A tryptophan, with its broad indole ring, stands out from the β-sheet of the MoaD/ThiS family protein from Clostridia. It borders a patch of leucine and methionine side chains, and the site continues into a tail that ends in two glycines. This protein is the target for a 94-residue minibinder.

Target sequence: MKVKVKLLAPFKFWNGIEQAELEIPRNSKASELVSLIAEKSNIDKYGRDQVMILAGDRIVGPNDLVPEGMEIWVMLQPMGG

Starting binder sequence: PHLELPVLVQHGDRVRRVTVNSADLDDDGVSFNVSYTDDNGNDVEADYDIPVADLPGYDPDEENLVATAIVTVDDDGNLISIRATVAALDEDDD

A model of the two together, with the target as the first chain:
């Protein structure tokens, strides 16, 4: 399935763009998508466990399936509080 | 200092992306103003403050400071909590 991915600051793909369309297997977990993105981006500089995935209006956990037909945002996980 | 602040407003298990109209960094923390349309169709403008105690590693003299914030509100739009993460912005790969 195809997913549109947008990386929010400070994340970026190594080619300097913030958006890409990626092909992943159906029923892929969010952690598997993050691994694919990390190969192409600076995410590992901050740590893959510091990443939050947002699909539409919902936060997607690392063991949750990647929903179809939504733009996926990849951002730093808020901490503190 | 320049701040790019991706802010989300959380209500229940839903989050929404908001417009950050302004952000100000000082020794006391980060202040920002956002605009969004709530679930009832009302236009909301709100000011929020994150104290330094809630921003481990915050340094207002850092050029490349980036924060992600989630503002949690109740059904009436009242602030429940703010969570934020600060990270160094990696400019131009070096």
């Amino acid at each position: 399935m195809k997913v549109k991915v947008k990386l929010l600051a400070p994340f970026k793909f190594w080619n300097g763009i913030e958006q890409a369309e990626l092909e992943i297997p159906r029923n892929s977990k969010a952690s598997e998508l993050v691994s694919l993105i990390a190969e192409k981006s600076n995410i590992d500089k901050y740590g893959r466990d510091q990443v939050m995935i947002l699909a539409g209006d919902r936060i997607v956990g690392p063991n949750d399936l990647v929903p179809e037909g939504m733009e996926i945002w990849v951002m730093l996980q808020p901490m503190g509080g | 200092p320049h701040l790019e602040l991706p802010v989300l407003v959380q209500h229940g298990d839903r989050v929404r992306r908001v417009t950050v109209n302004s952000a100000d960094l000082d020794d006391d923390g980060v202040s920002f103003n956002v605009s969004y349309t709530d679930d009832n169709g009302n236009d909301v403008e709100a000011d929020y403050d994150i104290p330094v105690a809630d921003l481990p590693g915050y340094d207002p003299d850092e050029e490349n400071l980036v924060a992600t914030a989630i503002v949690t509100v109740d059904d009436d739009g009242n602030l429940i909590s703010i969570r934020a993460t600060v990270a160094a912005l990696d400019e131009d790969d070096d």

All structures and binding outcomes described here come from computation, not from experiment.

At the start, binder Leu8, Val15, Thr68 and Ile70 cover the patch formed by target Met52, Leu54 and Met75, while binder Arg17 lies against target Trp73. The binder strand running from Arg83 to Ala88 follows the target's tail and reaches target Tyr46. Each step makes one or more mutations in the current lead, meaning the best binder so far, and is judged against it.

Step 1 is p.Leu8Phe, at a strand position where the binder's leucine touches target Leu54 and Met75. The variant ranks higher and becomes the current lead. Phenylalanine keeps both partners and adds target Leu8 and Trp73, although binder Val15 and Thr68 give up some contacts. The larger ring probably covers the hydrophobic patch more completely.

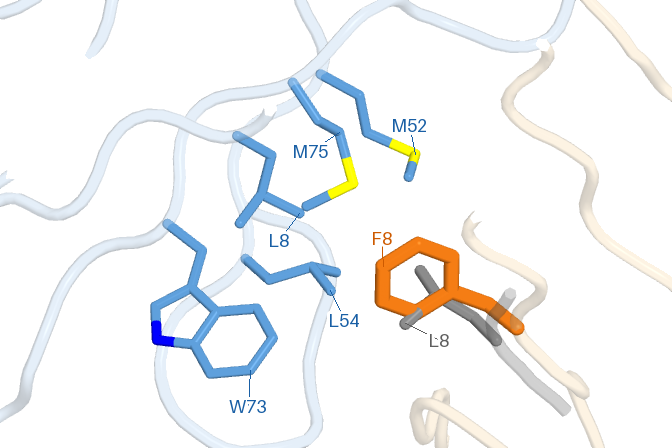
The p.Leu8Phe site, with the old side chain in gray, the new one in orange, and target Leu8, Met52, Leu54, Trp73 and Met75 in blue. These views use one predicted model apiece and draw its polar contacts as dashes; the description keeps to bonds found in a majority of the models.

Step 2 pairs two strand mutations, p.Val30Leu and p.Ala69Val. Binder Val30 has no steady contact with the target, and Ala69 only grazes target Pro78. The pair ranks higher, and both are carried forward. Neither new residue gains a partner, so the contacts do not explain the improvement. Better packing within the binder is one possibility.

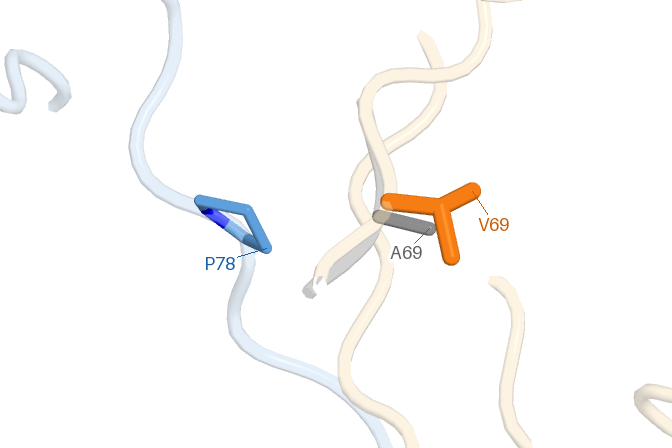
The p.Ala69Val mutation beside target Pro78.

In step 3, p.Ala88Ser alters a strand residue whose backbone hydrogen-bonds to target Tyr46. The ranking hardly moves, and alanine stays. Serine makes the same bond, as is reasonable for an interaction that uses the main chain.

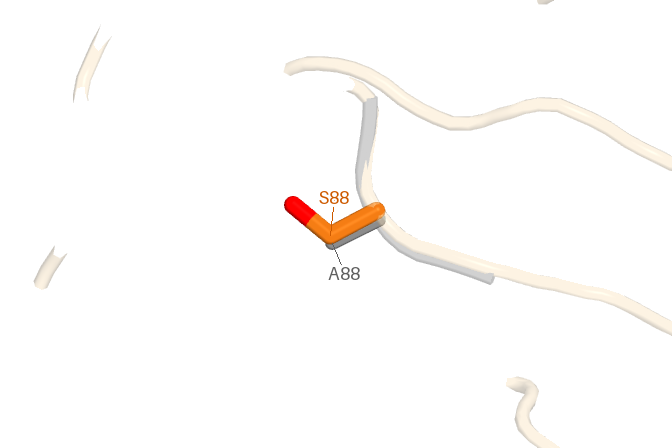
The p.Ala88Ser mutation, with no target residue near enough to be drawn.

Step 4, p.Asp93Asn, removes the charge from a binder loop residue that forms a salt bridge with target Lys45. The result is about level with the current lead and is not kept. Asparagine loses the bridge and merely brushes target Lys12. An ion pair near a chain end may be worth little, since water competes for both charges.

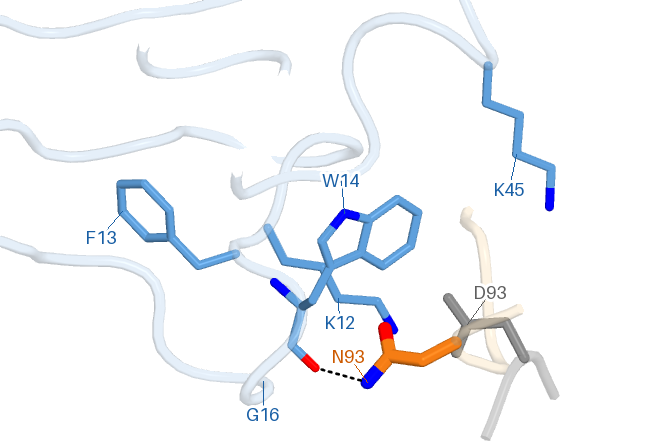
The p.Asp93Asn mutation among target Lys12, Phe13, Trp14 and Lys45.

Step 5 applies p.Leu89Trp to a loop residue resting on target Pro10. This variant ranks about the same and is set aside. The indole reaches target Ala9 as well as Pro10, but extra coverage from this position appears to add little.

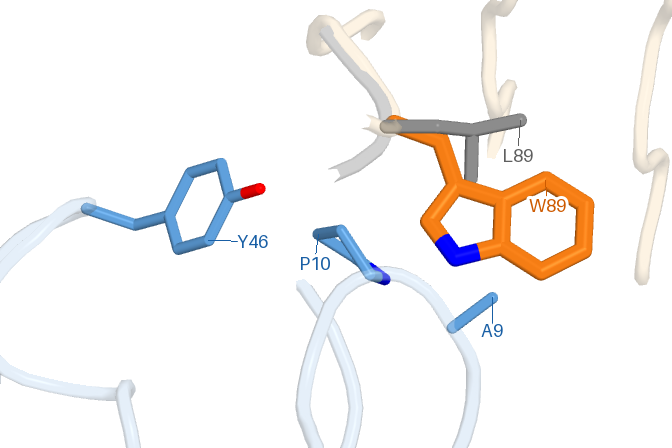
The p.Leu89Trp mutation with target Ala9, Pro10 and Tyr46.

Step 6 is p.Thr85Tyr, in the strand along the target's tail, where threonine hydrogen-bonds to the backbone of target Gln77 and Met79. It ranks lower, so threonine remains. Tyrosine touches target Leu76 but makes neither bond. Nearby, binder Ala87 shifts from target Tyr46 to Pro10, and binder Ala88 loses its bond to Tyr46. A short side chain seems to hold its hydroxyl at the distance the tail requires, which the long ring cannot do.

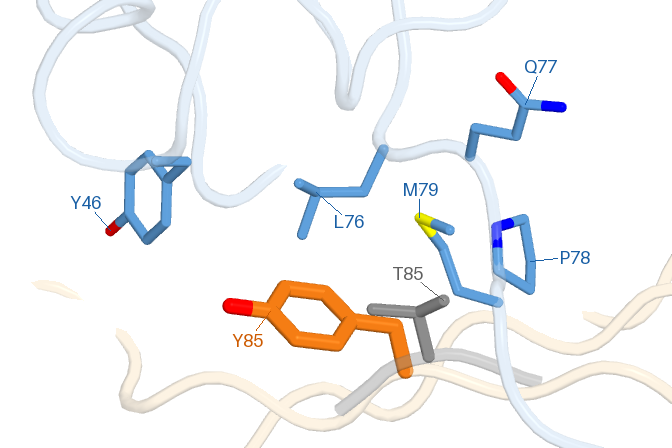
The p.Thr85Tyr mutation with target Tyr46 and Leu76 through Met79.

Step 7 combines p.Ile82Gln, p.Leu89Tyr and p.Asp94Gln. The binder's strand residue Ile82 skims target Gly80 and Gly81, its Leu89 lies on target Pro10, and its terminal Asp94 has no steady partner. Together the mutations rank higher, and all three enter the current lead. Tyrosine retains the proline contact, neither glutamine engages the target steadily, and binder Thr85 picks up target Leu76. These modest changes do not single out a cause.

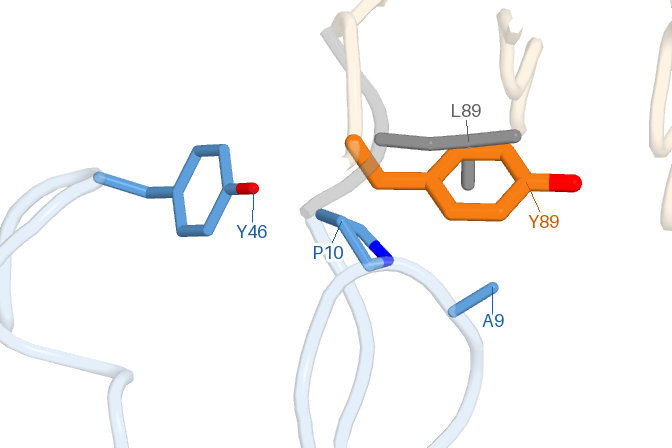
The p.Leu89Tyr mutation near target Ala9, Pro10 and Tyr46.

Step 8 brings p.Pro6Ala and p.Thr85Ser. Binder Pro6, in a loop, lightly touches target Leu8, while binder Thr85 meets target Leu76 and bonds to the tail. The ranking is essentially unchanged, and neither mutation is kept. Alanine has no steady contact, and binder Ile70 gains one with target Met52. Serine lets go of Leu76 but preserves the bonds to target Gln77 and Met79, suggesting that threonine's hydroxyl matters more than its methyl group.

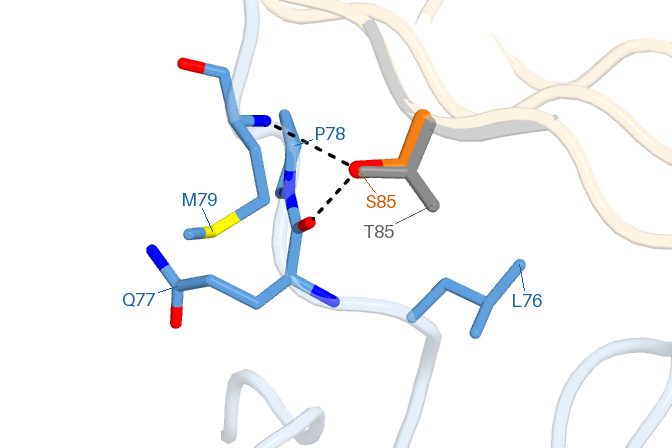
The p.Thr85Ser mutation alongside target Leu76, Gln77, Pro78 and Met79.

In step 9, p.Asp13Tyr replaces a loop residue in glancing contact with target Asp57 and Arg58. The variant roughly ties with the current lead, which stands. Tyrosine lies against Arg58, while binder Thr85 loses target Leu76. The new contact may be too exposed to count for much.

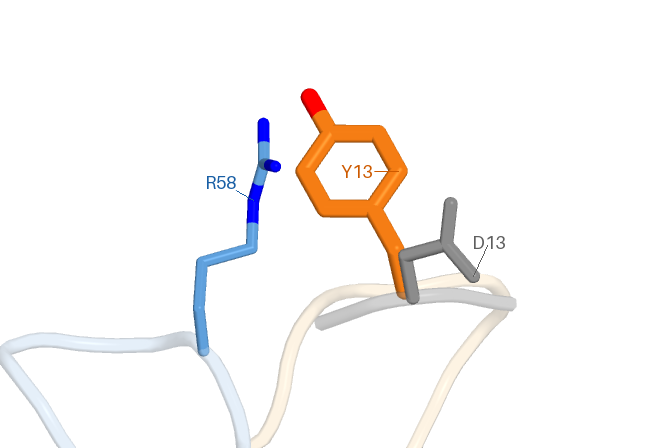
The p.Asp13Tyr mutation next to target Arg58.

Step 10 makes p.Val15Arg, p.Asp54Leu and p.Ala84Ile. The binder's strand residue Val15 contacts target Leu54 and Ile59 and shares a main-chain hydrogen bond with target Asp57. Binder Asp54, in a loop, touches target Gly81, and binder Ala84 pairs its backbone with target Met79 and Gly80. This combination ranks far lower and is dropped. The complex cannot be modelled with confidence, so there are no new contacts to interpret. Placing arginine's charge against hydrophobic residues is a plausible cause, but any of the three could contribute.

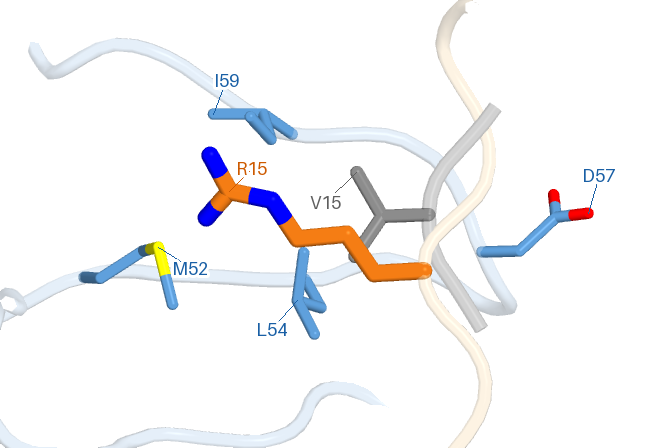
The p.Val15Arg mutation with target Met52, Leu54, Asp57 and Ile59.

Step 11 joins p.Asp54Asn, at the contact with target Gly81, to p.Thr85Ser, at the contacts with target Leu76, Gln77 and Met79. No clear difference in rank results, and the pair is left behind. Both replacements keep those partners, while binder Arg14 comes close to the like charge of target Arg58. Again, a small hydroxyl side chain appears sufficient at binder position 85.

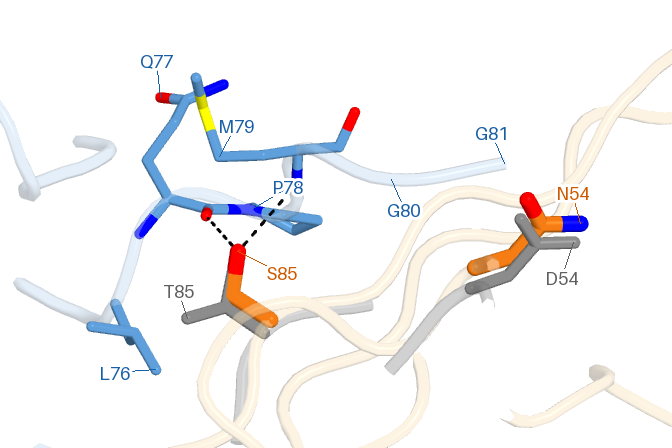
The p.Thr85Ser and p.Asp54Asn mutations along target Leu76 through Gly81.

Step 12, p.Glu91Leu, changes a loop residue that just reaches target Lys12. It ranks on a par with the current lead and is not adopted. Leucine's contact is equally faint, although binder Asp93 gains a backbone hydrogen bond to that lysine. Neither side chain seems engaged enough for its chemistry to matter.

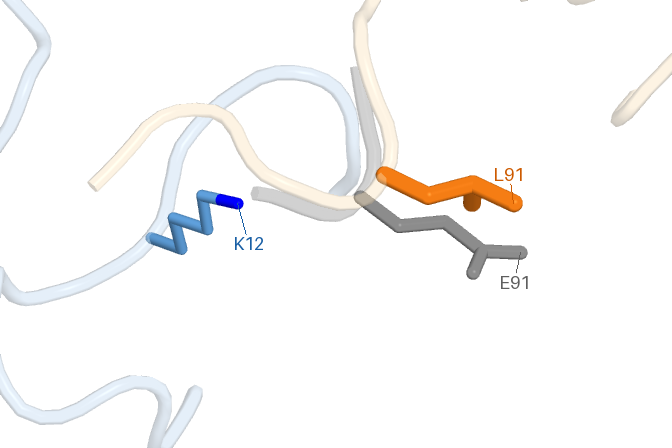
The p.Glu91Leu mutation near target Lys12.

Step 13 introduces p.Glu4Ile in the binder's first strand, where glutamate makes no lasting target contact. The design ranks higher and takes over as the current lead. Isoleucine settles against target Ala9. Elsewhere, binder Asp93 gains a backbone bond to target Lys12, and binder Thr85 loses target Leu76. The likely benefit is a wider nonpolar interface, perhaps helped by the preference of β-branched residues for strands.

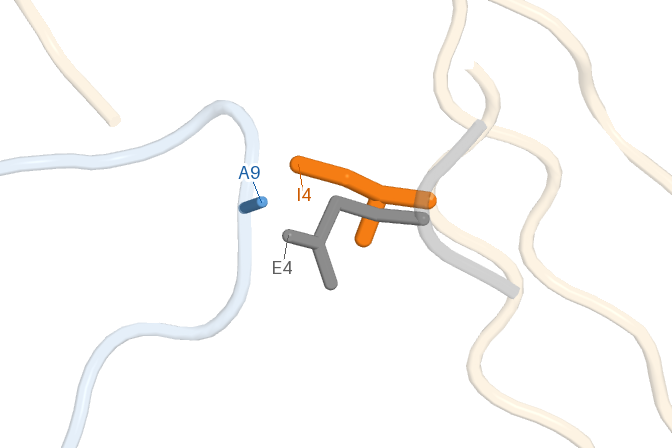
The p.Glu4Ile mutation beside target Ala9.

Step 14 is p.Arg83Phe, at a strand residue lying along target Pro78 and Gly80. The rank holds about steady, and arginine is retained. Phenylalanine keeps these contacts and adds target Met79 and Gly81. A glycine-rich tail offers little in the way of a pocket, which may be why touching more of it brings no gain.

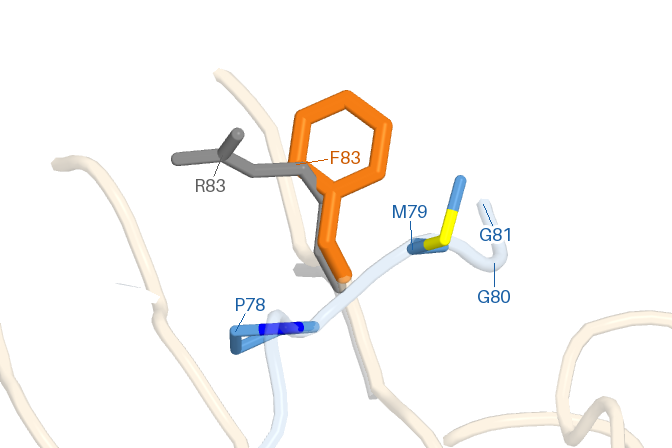
The p.Arg83Phe mutation with target Pro78, Met79, Gly80 and Gly81.

Step 15 changes three strand residues through p.Arg17Leu, p.Thr68Trp and p.Ile70Val. Binder Arg17 rests on target Trp73 near the like charge of target Lys6, binder Thr68 touches target Met75, and binder Ile70 spans target Met52 and Pro78. The variant ranks far lower and is discarded. Leucine keeps Trp73, and valine keeps only Pro78. Tryptophan contacts target Ala9, Pro10, Phe11, Met75 and Leu76 and bonds to the Ala9 backbone. However, binder Val66 loses Ala9, and target Tyr46 bonds to binder Asp93 in place of Ala88. The indole may wedge neighbouring contacts apart, though its effect is not isolated.

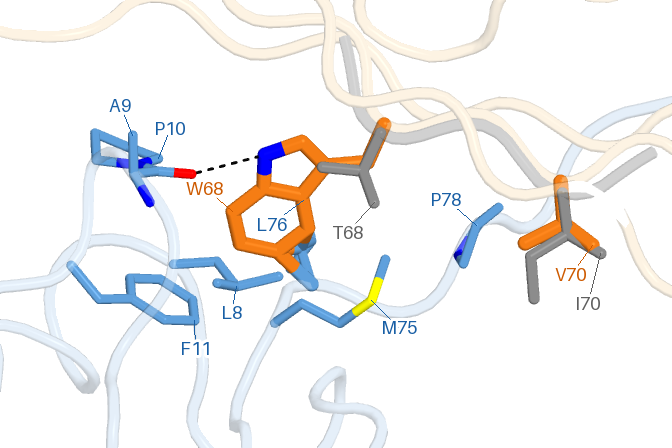
The p.Thr68Trp and p.Ile70Val mutations with target Leu8 through Phe11, Met75, Leu76 and Pro78.

Step 16 couples p.Thr68Tyr, at the contact with target Met75, with p.Tyr89Phe, where the binder's tyrosine now only grazes target Pro10 and Tyr46. Ranking far lower, the pair is rejected. Binder Phe89 lies on Pro10, while binder Tyr68 touches target Leu8, Ala9, Met75 and Leu76 and bonds to the Ala9 backbone. Binder Phe8 loses target Leu8, and once more binder Val66 and Ala88 lose target Ala9 and Tyr46, respectively. The repeated pattern suggests that a large ring at position 68 displaces its neighbours.

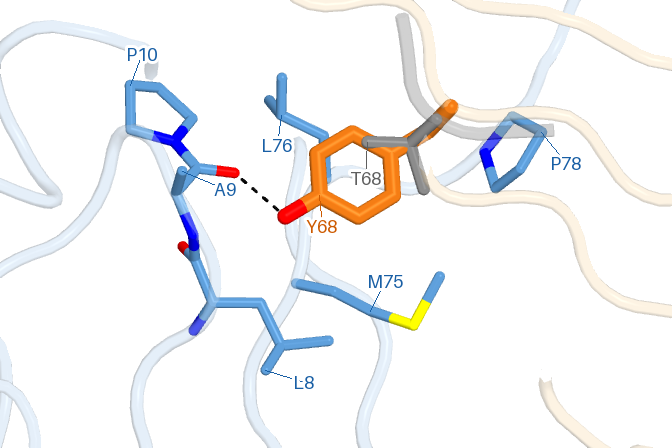
The p.Thr68Tyr mutation among target Leu8, Ala9, Pro10, Met75, Leu76 and Pro78.

Step 17 comprises p.Thr68Met, p.Arg83His and p.Asp93Ser. The threonine touches target Met75, the arginine meets target Pro78 and Gly80, and the aspartate contacts target Lys12 and makes a backbone bond to it. The trio ranks about even, leaving the current lead in place. Methionine adds target Leu8, Leu76 and Pro78, histidine adds a bond to the Gly80 backbone, and serine touches Lys12 without the bond. A flexible methionine may fit where rigid rings do not, although opposing effects could also cancel.

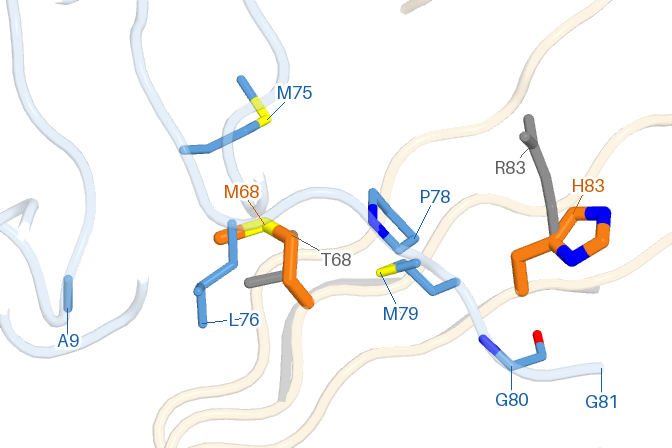
The p.Thr68Met and p.Arg83His mutations with target Ala9, Met75, Leu76 and Pro78 through Gly81.

Step 18 makes p.Phe8Val, p.Arg17Glu and p.Arg83Asn. Binder Phe8 covers target Leu8, Leu54, Trp73 and Met75, binder Arg17 lies on Trp73 near target Lys6, and binder Arg83 follows target Pro78 and Gly80. The design ranks lower and is not kept. Valine reaches only Met75, whereas glutamate retains Trp73 and asparagine keeps its partners and bonds to the Gly80 backbone. Binder Thr68 trades Met75 for a bond to the backbone of target Leu76, a residue that binder Thr85 also touches again. Reduced coverage from position 8 would agree with step 1, but the other mutations may share responsibility.

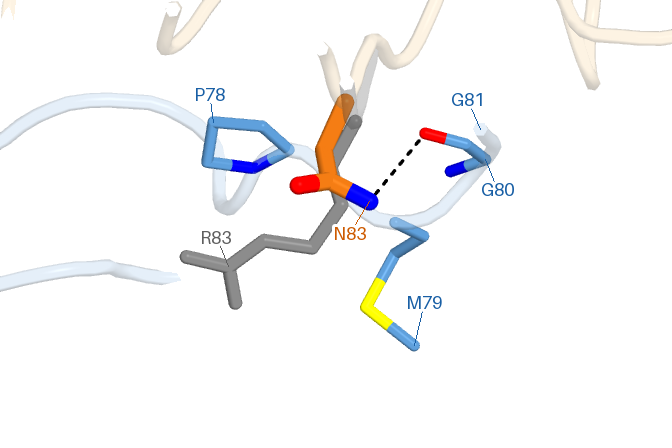
The p.Arg83Asn mutation beside target Pro78, Met79, Gly80 and Gly81.

Step 19 is p.Val15Lys, at the strand residue that contacts target Leu54 and Ile59 and pairs its backbone with target Asp57. It ranks far lower, and valine stays. Lysine preserves the backbone bond and the Ile59 contact but loses Leu54. A long, charged side chain probably suits this nonpolar spot poorly, a reading that also fits the arginine of step 10.

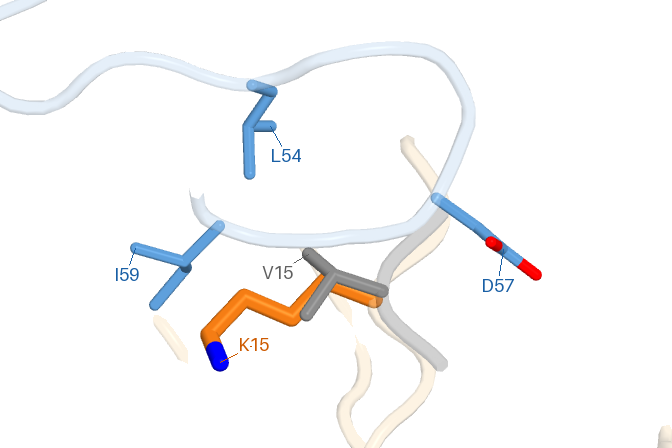
The p.Val15Lys mutation with target Leu54, Asp57 and Ile59.

The best design overall is the one from step 13, which carries p.Glu4Ile, p.Leu8Phe, p.Val30Leu, p.Ala69Val, p.Ile82Gln, p.Leu89Tyr and p.Asp94Gln. It ranks far higher than the start, and its interface is predicted with confidence.

Final binder sequence: PHLILPVFVQHGDRVRRVTVNSADLDDDGLSFNVSYTDDNGNDVEADYDIPVADLPGYDPDEENLVATVIVTVDDDGNLISQRATVAAYDEDDQ

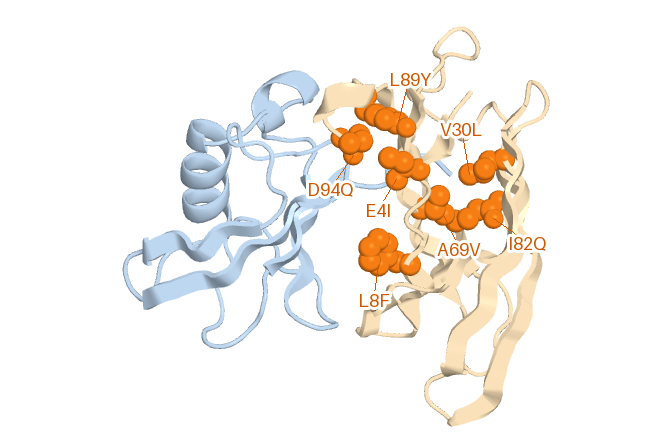
The whole final complex, with the target in pale blue, the binder in pale orange, and side chains that differ from the start as orange spheres.

Against this target, the predictions favor a closely fitted hydrophobic centre flanked by hydrogen bonds to the target's backbone. In the centre, they prefer an aromatic ring at binder position 8, spanning target Leu8, Leu54, Trp73 and Met75, and a compact nonpolar residue such as valine at position 15, against target Leu54 and Ile59. Isoleucine at binder position 4 extends this surface to target Ala9, while binder Val66 and Ile70 cover target Pro10 and Pro78.

At the flanks, the favored models pair the backbone of binder Val15 with target Asp57 and that of binder Ala84 with target Met79 and Gly80. Binder position 85 suits threonine or serine, whose hydroxyl can reach the tail. The bond from binder Ala88 to target Tyr46 also looks worth preserving, since several lower-ranked variants lose it.

The predictions disfavor a long, positively charged side chain at binder position 15 and tyrosine at 85. On evidence from combined mutations, they also argue against a large aromatic residue at 68 or a small residue at 8. Binder positions 13, 83, 89, 91 and 93 tolerate substitution, but added contact at these edges does not by itself improve predicted binding.